Editing a nanobody against cytidine deaminase

Target, cytidine deaminase: MTDELTRVAQEAKVRAYAPYSGFRVGAALETETGQVFSGCNVENASYGLTQCAERVALGAAVAAGYRRFRRLVIVADGEGAVAPCGACRQVLGEFGAGVEVWSFGDEGKRHWALADLYPEPFSRMDLEGVRDGEQPGAGDPETMRPTS

Starting nanobody (VHH): EVQLQASGGGLVQAGGSLRLSCAASGRSVSDVDMAWFRQAPGKEREFVTAIMRLYGYRSYTDSVKGRFTISRDNAKNTVYLEMNSLKPEDTAVYYCATNNGLRLGKLDGEATYDYWGQGTQVTVSS

A model of the two together, with the target as the first chain:
């Protein structure tokens, strides 16, 4: 159980700036040496300028001098746990694919190794096939491209 | 160039179920926000539900929470609306809509969506 990281992510979530969707997300990113950095989503009317919670947390950590991470917790509004946003595997993977990811909604939870995470797993109708690592290969840029 | 085709409407008894489909062309449904709106006779069109590109977040108007589910199938480039426990007040023309994925607006606002499908009629009899 990631109780301390979950508490930090929950506190960050309530500070989210989400006037367009109303959907709040908080993140807590833990370094290899145990420091914790938080972030929340910051929406912008230009979709491409919207900042996901996990990227905000990463930015805070890097600005504080940390580049090696071991755990990420995401907490979001709504019943189900959400996957990290579509670009976040690539962005977090820049710093190493050994990060464990937990995501919590009001009632659901999900867990991934970052190396296995890609944009499709929770939007597919067959969750069993997705969990088996159907798309191998960490750091494939094609799986993390933002839409233009 | 984006085109949306809504289908699956019909006549159903109260308590029944229907599934609406919105087939898209010109853009991938995974690259945009998708929404369903409905318009009952003599009323303004109102928001029903949306699925957000970011995080796959699903938003529902209060009157349909727990009864309606939005989903998408990327392989078929189609968004669905599962409607269960239908009530006479759900009678309306249902429209699917999408934005271009470049501008973020309020999910429940009509102005957020740039492309609209033809409606499909849902009629719920008592």
């Amino acid at each position: 159980m990631t109780d301390e990281l979950t508490r930090v992510a929950q506190e960050a979530k309530v500070r989210a700036y989400a006037p367009y969707s109303g959907f709040r997300v908080g993140a807590a990113l833990e370094t290899e040496t145990g420091q914790v950095f938080s972030g929340c989503n910051v929406e912008n009317a230009s979709y491409g300028l919207t900042q996901c919670a996990e990227r905000v947390a990463l930015g805070a950590a890097v600005a504080a001098g940390y580049r090696r991470f071991r755990r990420l917790v995401i907490v979001a509004d709504g019943e189900g746990a959400v996957a990290p946003c579509g670009a976040c595997r690539q962005v977090l993977g820049e710093f190493g694919a050994g990060v464990e990811v937990w995501s919590f909604g009001d009632e659901g939870k999900r867990h991934w190794a970052l190396a296995d995470l890609y944009p499709e797993p929770f939007s597919r109708m067959d969750l069993e096939g997705v969990r088996d690592g159907e798309q191998p290969g960490a750091g494939d840029p094609e799986t993390m491209r933002p839409t233009s | 160039e984006v085109q949306l085709q809504a289908s699956g409407g019909g006549l159903v008894q109260a308590g029944g179920s229907l599934r609406l489909s919105c087939a898209a062309s010109g853009r991938s449904v995974s690259d945009v926000d998708m929404a369903w709106f409905r318009q009952a006779p003599g009323k303004e069109r109102e928001f029903v539900t949306a699925i957000m590109r970011l995080y796959g977040y699903r938003s529902y108007t209060d009157s349909v929470k727990g009864r309606f589910t939005i989903s998408r199938d990327n392989a078929k480039n189609t968004v669905y609306l599962e409607m269960n426990s239908l009530k006479p007040e759900d009678t309306a023309v249902y429209y699917c809509a999408t934005n271009n994925g470049l501008r973020l607006g309020k999910l429940d606002g009509e102005a957020t969506y740039d492309y609209w499908g033809q409606g499909t009629q849902v009629t719920v009899s008592s």

Residues are numbered sequentially along each chain, without an antibody numbering scheme. Structures and changes in binding were all computed, and none was checked by experiment.

The site on the target comprised a loop from Pro19 to Phe23, a stretch from Glu43 to Thr50 that included the helical Tyr47, and a pocket lined by Phe23, Val25, Cys52, Ala53, Glu54 and Val82. The nanobody's CDR2 placed Tyr55 in that pocket. Its CDR3 formed backbone hydrogen bonds with target Tyr20, Ala45 and Tyr47, and Asp33 of CDR1 hydrogen-bonded to Tyr47. Every edit below was made in the nanobody, on the best design so far.

Round 1 tested Tyr57His in CDR2, which was predicted to be neutral. Histidine lay against target Phe23 as tyrosine had, suggesting that either ring could serve. Nanobody Met52 also reached Phe23, and Lys106 gained a backbone hydrogen bond with target Tyr20, but the starting design stayed in place.

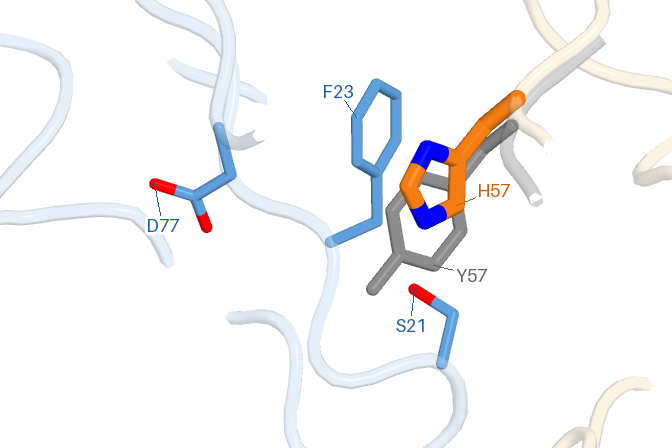
Tyr57His near target Ser21, Phe23 and Asp77, with the old side chain gray, the new one orange and target residues blue. Dashes in these pictures mark polar contacts in a single prediction; the description keeps to bonds found in a majority of the models.

In round 2, Gly101Glu in CDR3 decreased predicted affinity. The glycine had only grazed target Tyr47, and the variant could not be placed reliably on the target. A long, charged side chain may have been hard to accommodate in this part of the loop. The edit was dropped.

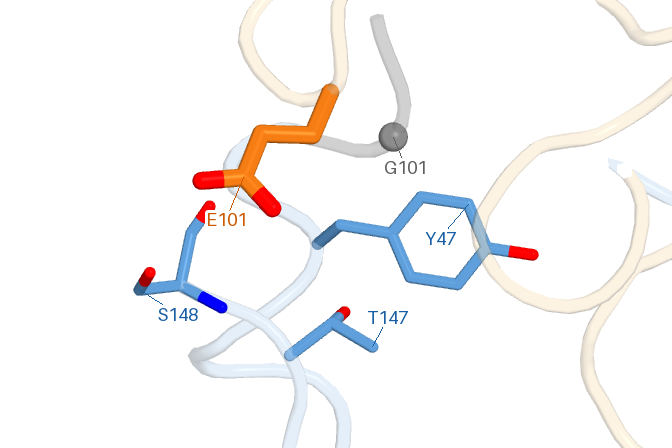
Gly101Glu laid onto the earlier design's pose, with target Tyr47, Thr147 and Ser148.

Round 3 tried Leu102Glu, also in CDR3, and it was predicted to weaken binding. Leu102 had formed a backbone hydrogen bond with target Tyr47. Glutamate could in principle do the same, but the variant had no dependable binding pose, so the cause was unclear. Leucine stayed.

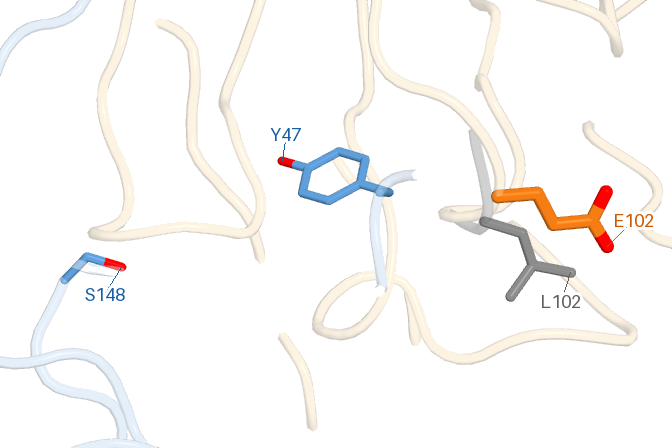
Leu102Glu with target Tyr47 and Ser148.

Round 4 combined Leu54Tyr, Tyr57His and Leu104Phe, and predicted affinity increased. Tyr54 kept leucine's contacts with target Tyr47, Thr50 and Cys52, gave up Cys85, reached Glu43 and hydrogen-bonded to Asn41. His57 remained against Phe23. In CDR3, Phe104 retained the backbone hydrogen bond with Ala45 and the contacts with Tyr20, Glu43, Ala45 and Tyr47, while extending to Ser21 and Thr50.

The pose shifted, and nanobody Asp33 lost its hold on Tyr47. The larger rings may have covered the site more fully, although no single edit could be credited. All three were carried forward.

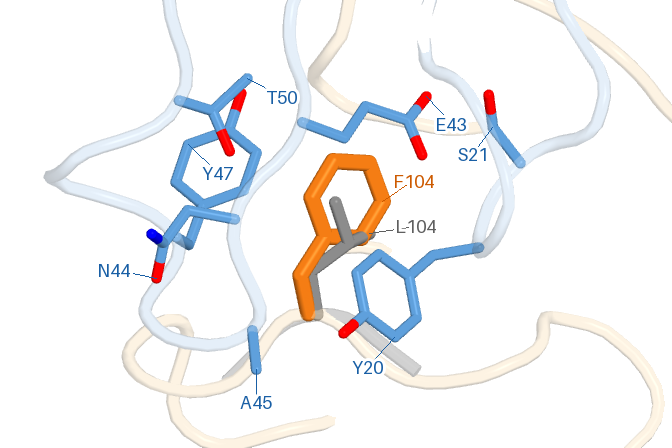
Leu104Phe among target Tyr20, Ser21, Glu43, Asn44, Ala45, Tyr47 and Thr50.

In round 5, Asp33Leu in CDR1 was predicted to diminish binding sharply. The aspartate had no stable target contact by then, yet replacing it left the complex without a reliable pose. The contacts did not explain this, and the edit was set aside.

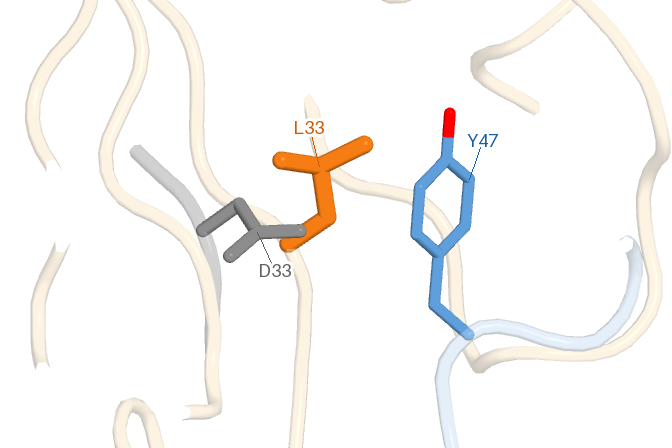
Asp33Leu beside target Tyr47.

Round 6 introduced Leu102Phe, with little change in predicted affinity. The backbone hydrogen bond to target Tyr47 survived, and the ring found no partner of its own. The pose moved and nanobody Met52 gained contact with Phe23, but extra bulk at 102 seemed to offer nothing. Leucine was retained.

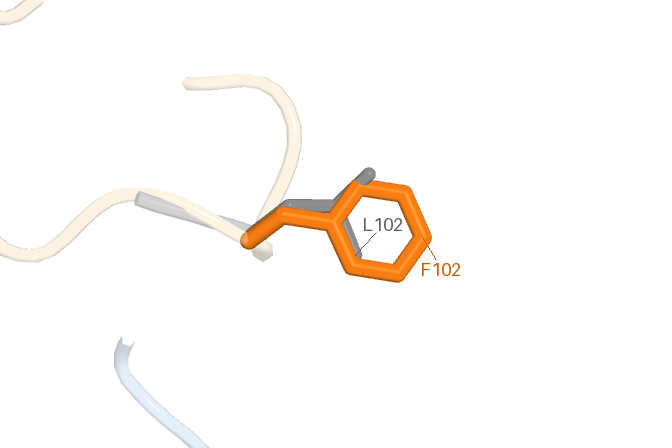
Leu102Phe, with no target residue close enough to be drawn.

The reversion Tyr54Leu in round 7 was predicted to be neutral. Leucine still touched target Tyr47 and Thr50 but lost Glu43, Cys52 and the hydrogen bond to Asn41. As the pose shifted, nanobody Asp33 recovered its hydrogen bond to Tyr47 and Met52 reached Phe23, which may have offset those losses. Tyr54 stayed.

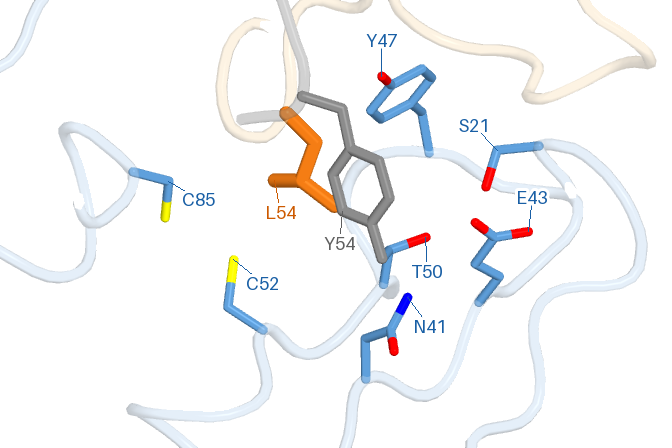
Tyr54Leu with target Asn41, Glu43, Tyr47, Thr50, Cys52 and Cys85.

In round 8, Gly56Asp in CDR2 was predicted to strengthen binding. Glycine had only brushed target Glu142, and aspartate made no lasting target contact, so the contacts gave no explanation. Replacing a glycine can restrict a loop's motion, which was one possibility. Asp56 joined the best design so far.

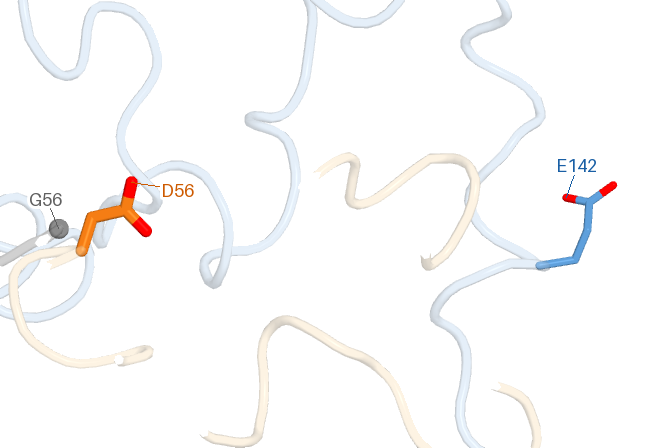
Gly56Asp near target Glu142.

Round 9 tested Tyr54Leu with Asp56 present, and predicted affinity was essentially unchanged. Again the contacts with target Asn41 and Glu43 disappeared, those with Tyr47 and Thr50 remained, and nanobody Asp33 re-engaged Tyr47. The hydrogen bond to Asn41 therefore appeared dispensable. The best design so far kept its tyrosine.

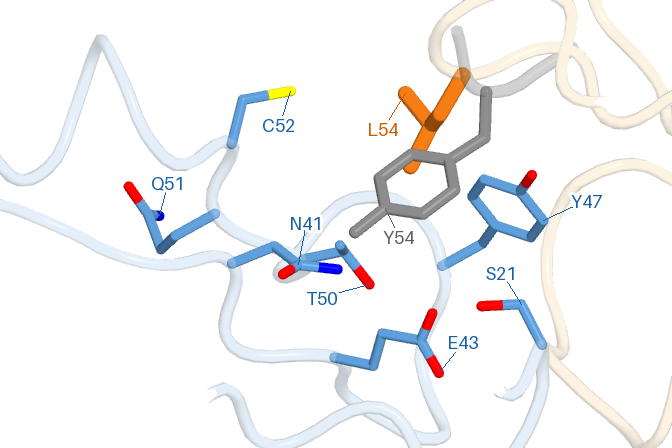
Tyr54Leu with target Ser21, Asn41, Glu43, Tyr47, Thr50 and Cys52.

Round 10 made Tyr54Leu, His57Tyr and Phe104Leu together, and the variant was less likely to bind, by the model. Leu54 traded target Asn41 and Glu43 for Cys85, Tyr57 added Ser21, and Leu104 lost Ser21 and Thr50 while picking up Asn44. Nanobody Asp33 regained Tyr47, but Tyr55 lost its hydrogen bond to the backbone of target Ala53.

Since the swaps at 54 and 57 had each been neutral alone, phenylalanine at 104 was the likeliest source of the difference. It was never tested separately, however, and the edits could have interacted. None of the reversions was kept.

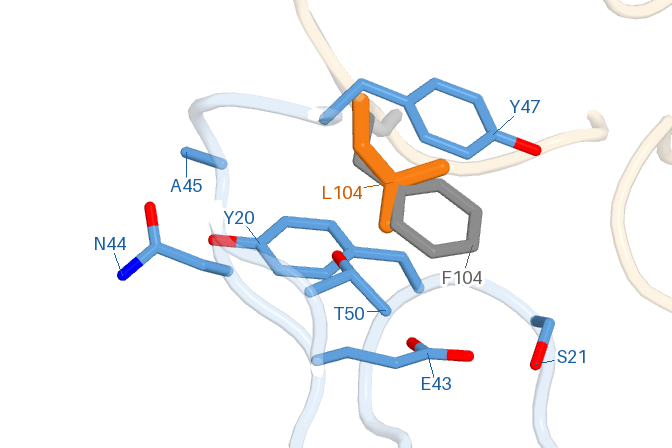
Phe104Leu among target Tyr20, Ser21, Glu43, Asn44, Ala45, Tyr47 and Thr50.

In round 11, Met52Glu in CDR2 was predicted to be strongly deleterious. Methionine had rested against target Ser21, whereas the glutamate variant yielded no trustworthy pose. Burying a carboxylate in place of a flexible, nonpolar side chain was probably costly. Met52 remained.

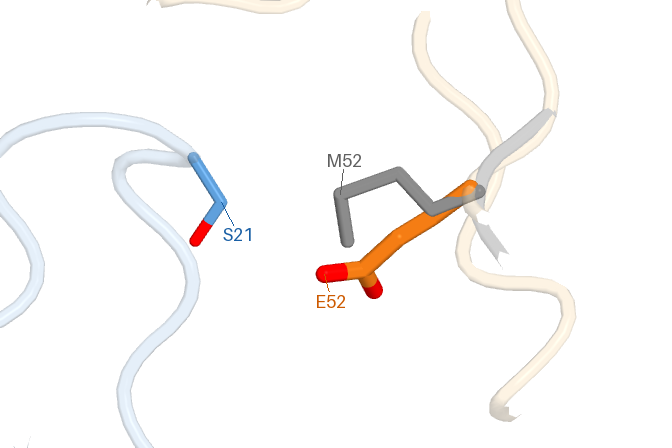
Met52Glu laid onto the earlier design's pose, beside target Ser21.

Round 12 made Tyr55Ser in CDR2, and predicted affinity decreased steeply. Tyrosine had filled the pocket formed by target Phe23, Val25, Cys52, Glu54 and Val82, hydrogen-bonding to Glu54 and the backbone of Ala53. With serine, no convincing pose emerged. Serine also carries a hydroxyl, but it was presumably too short to reach those partners or fill the space. The edit was discarded.

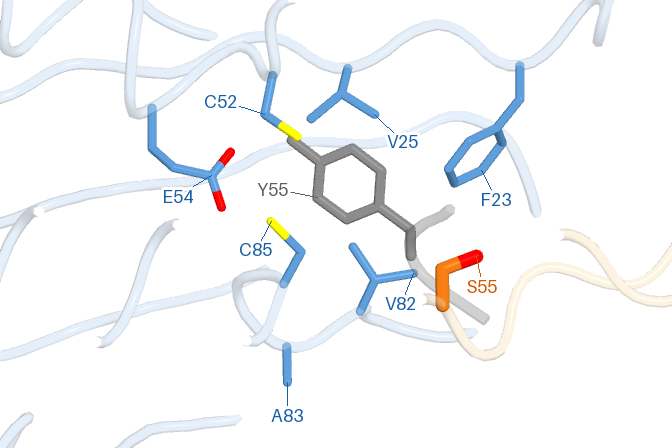
Tyr55Ser laid onto the earlier design's pose, with target Phe23, Val25, Cys52, Glu54 and Val82.

Gly101Ala, in round 13, was predicted to weaken binding. Alanine skimmed target Tyr47 just as glycine had, so the contacts did not account for the loss. Since glutamate had also fared poorly here, CDR3 may have needed a backbone shape that glycine adopts most easily. Gly101 was kept.

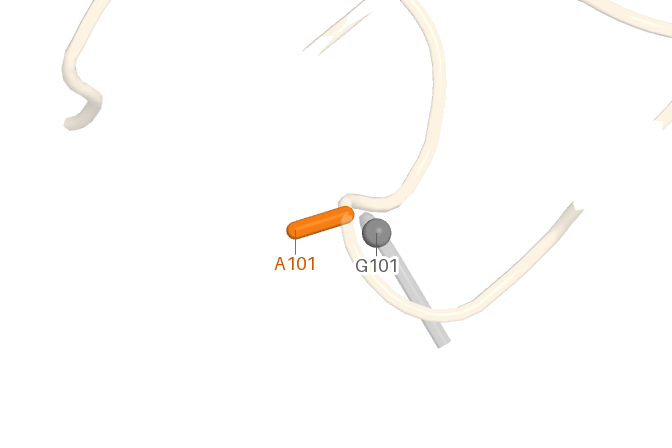
Gly101Ala, with no target residue close enough to be drawn.

Round 14 returned to Asp33Leu, which was predicted to boost binding. Where aspartate had lacked a stable partner, leucine settled against target Tyr47, a nonpolar side chain meeting an aromatic ring. New hydrogen bonds linked the backbone of nanobody Arg53 to Tyr47, Tyr54 to the backbone of Tyr47, and the backbone of Leu102 to Ser46. Tyr54 let go of Asn41 and Glu43, and Phe104 of Ser21.

The interface seemed to have regrouped around Tyr47, and Leu33 was carried forward. Only Asp56 distinguished this variant from that of round 5, so the benefit apparently depended on context, for reasons the contacts did not reveal.

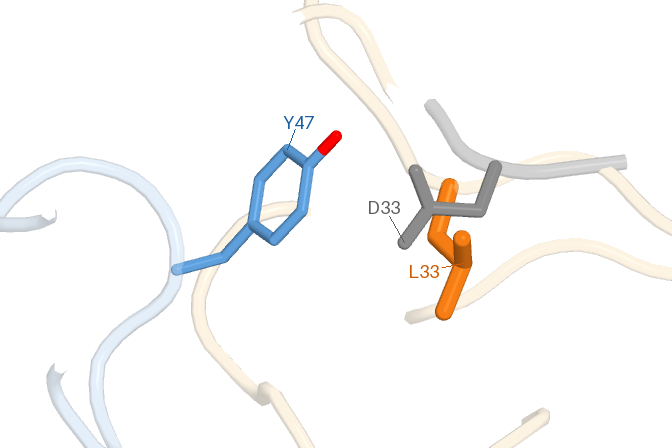
Asp33Leu beside target Tyr47.

In round 15, Tyr54Gly made the nanobody much less likely to bind, by the model. Tyr54 had lain against target Tyr47 and Thr50 and hydrogen-bonded to the Tyr47 backbone, and without it the pose was uncertain. Leucine had been tolerated earlier, suggesting that this position needed bulk more than a hydroxyl, although glycine may also have loosened the loop. Tyr54 stayed.

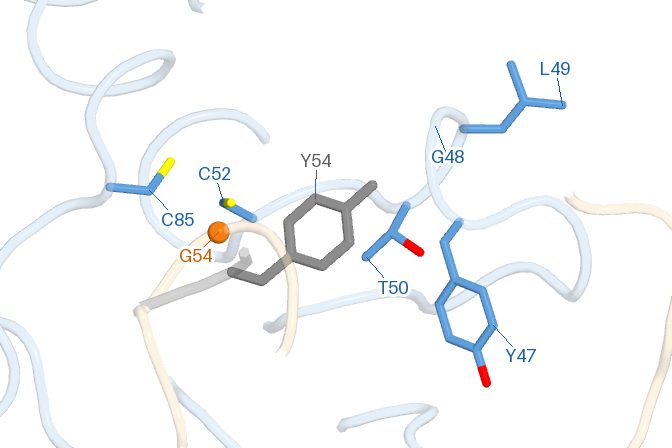
Tyr54Gly with target Tyr47, Gly48, Leu49, Thr50, Cys52 and Cys85.

Round 16 revisited Leu102Glu, and predicted affinity increased greatly. Glutamate preserved the backbone hydrogen bond with target Tyr47 but not the one to Ser46, while nanobody Met52 gained contact with Phe23. No salt bridge appeared, and these small changes did not explain so large a gain. A charged side chain may have suited an exposed position, but only with the edits accumulated since round 3, when the same edit was predicted to be deleterious. Glu102 entered the best design so far.

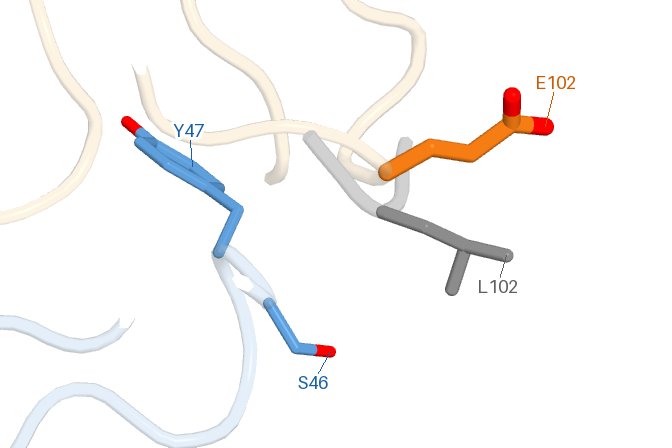
Leu102Glu with target Ser46 and Tyr47.

In round 17, Gly105Thr in CDR3 was predicted to diminish binding. Both residues made only glancing contact with target Tyr20, but the surroundings changed. Nanobody Asn99 reached Tyr47, and Gly101 formed a backbone hydrogen bond with target Gly48. Meanwhile Met52 lost Phe23, Phe104 lost Asn44, and Lys106 lost its hydrogen bond to the backbone of Pro19. The branched side chain may have distorted the loop, and the edit was dropped.

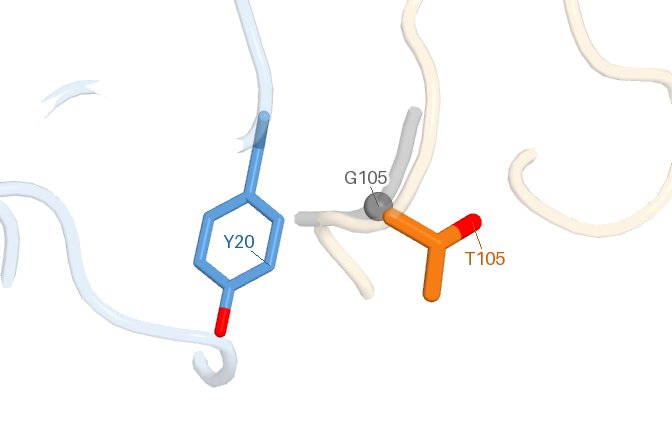
Gly105Thr near target Tyr20.

The best design overall came from round 16 and carried Asp33Leu, Leu54Tyr, Gly56Asp, Tyr57His, Leu102Glu and Leu104Phe. Its interface was modelled with confidence, and it was predicted to bind far more strongly than the starting nanobody.

Final nanobody: EVQLQASGGGLVQAGGSLRLSCAASGRSVSDVLMAWFRQAPGKEREFVTAIMRYYDHRSYTDSVKGRFTISRDNAKNTVYLEMNSLKPEDTAVYYCATNNGERFGKLDGEATYDYWGQGTQVTVSS

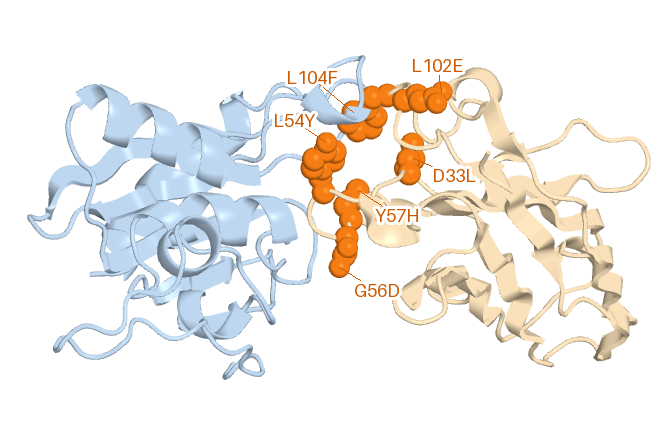
The final complex, with the target pale blue, the nanobody pale orange and side chains that differ from the start shown as orange spheres.

Against this target, the predictions favored a tyrosine at nanobody position 55, filling the pocket and hydrogen-bonding to target Glu54 and Ala53. They favored enclosing target Tyr47 with Leu33, Arg53, a bulky residue at 54 (tyrosine or leucine) and probably phenylalanine at 104. Met52 and either histidine or tyrosine at 57 covered target Phe23. CDR3 held on through backbone hydrogen bonds from positions 102, 104 and 107 to target Tyr47, Ala45 and Tyr20.

Asp56 was favored despite having no steady contact, while Leu33 and Glu102 were favored only once other edits were in place. The predictions argued against very small residues at 54 or 55, glutamate at 52, and replacing the glycines at 101 and 105.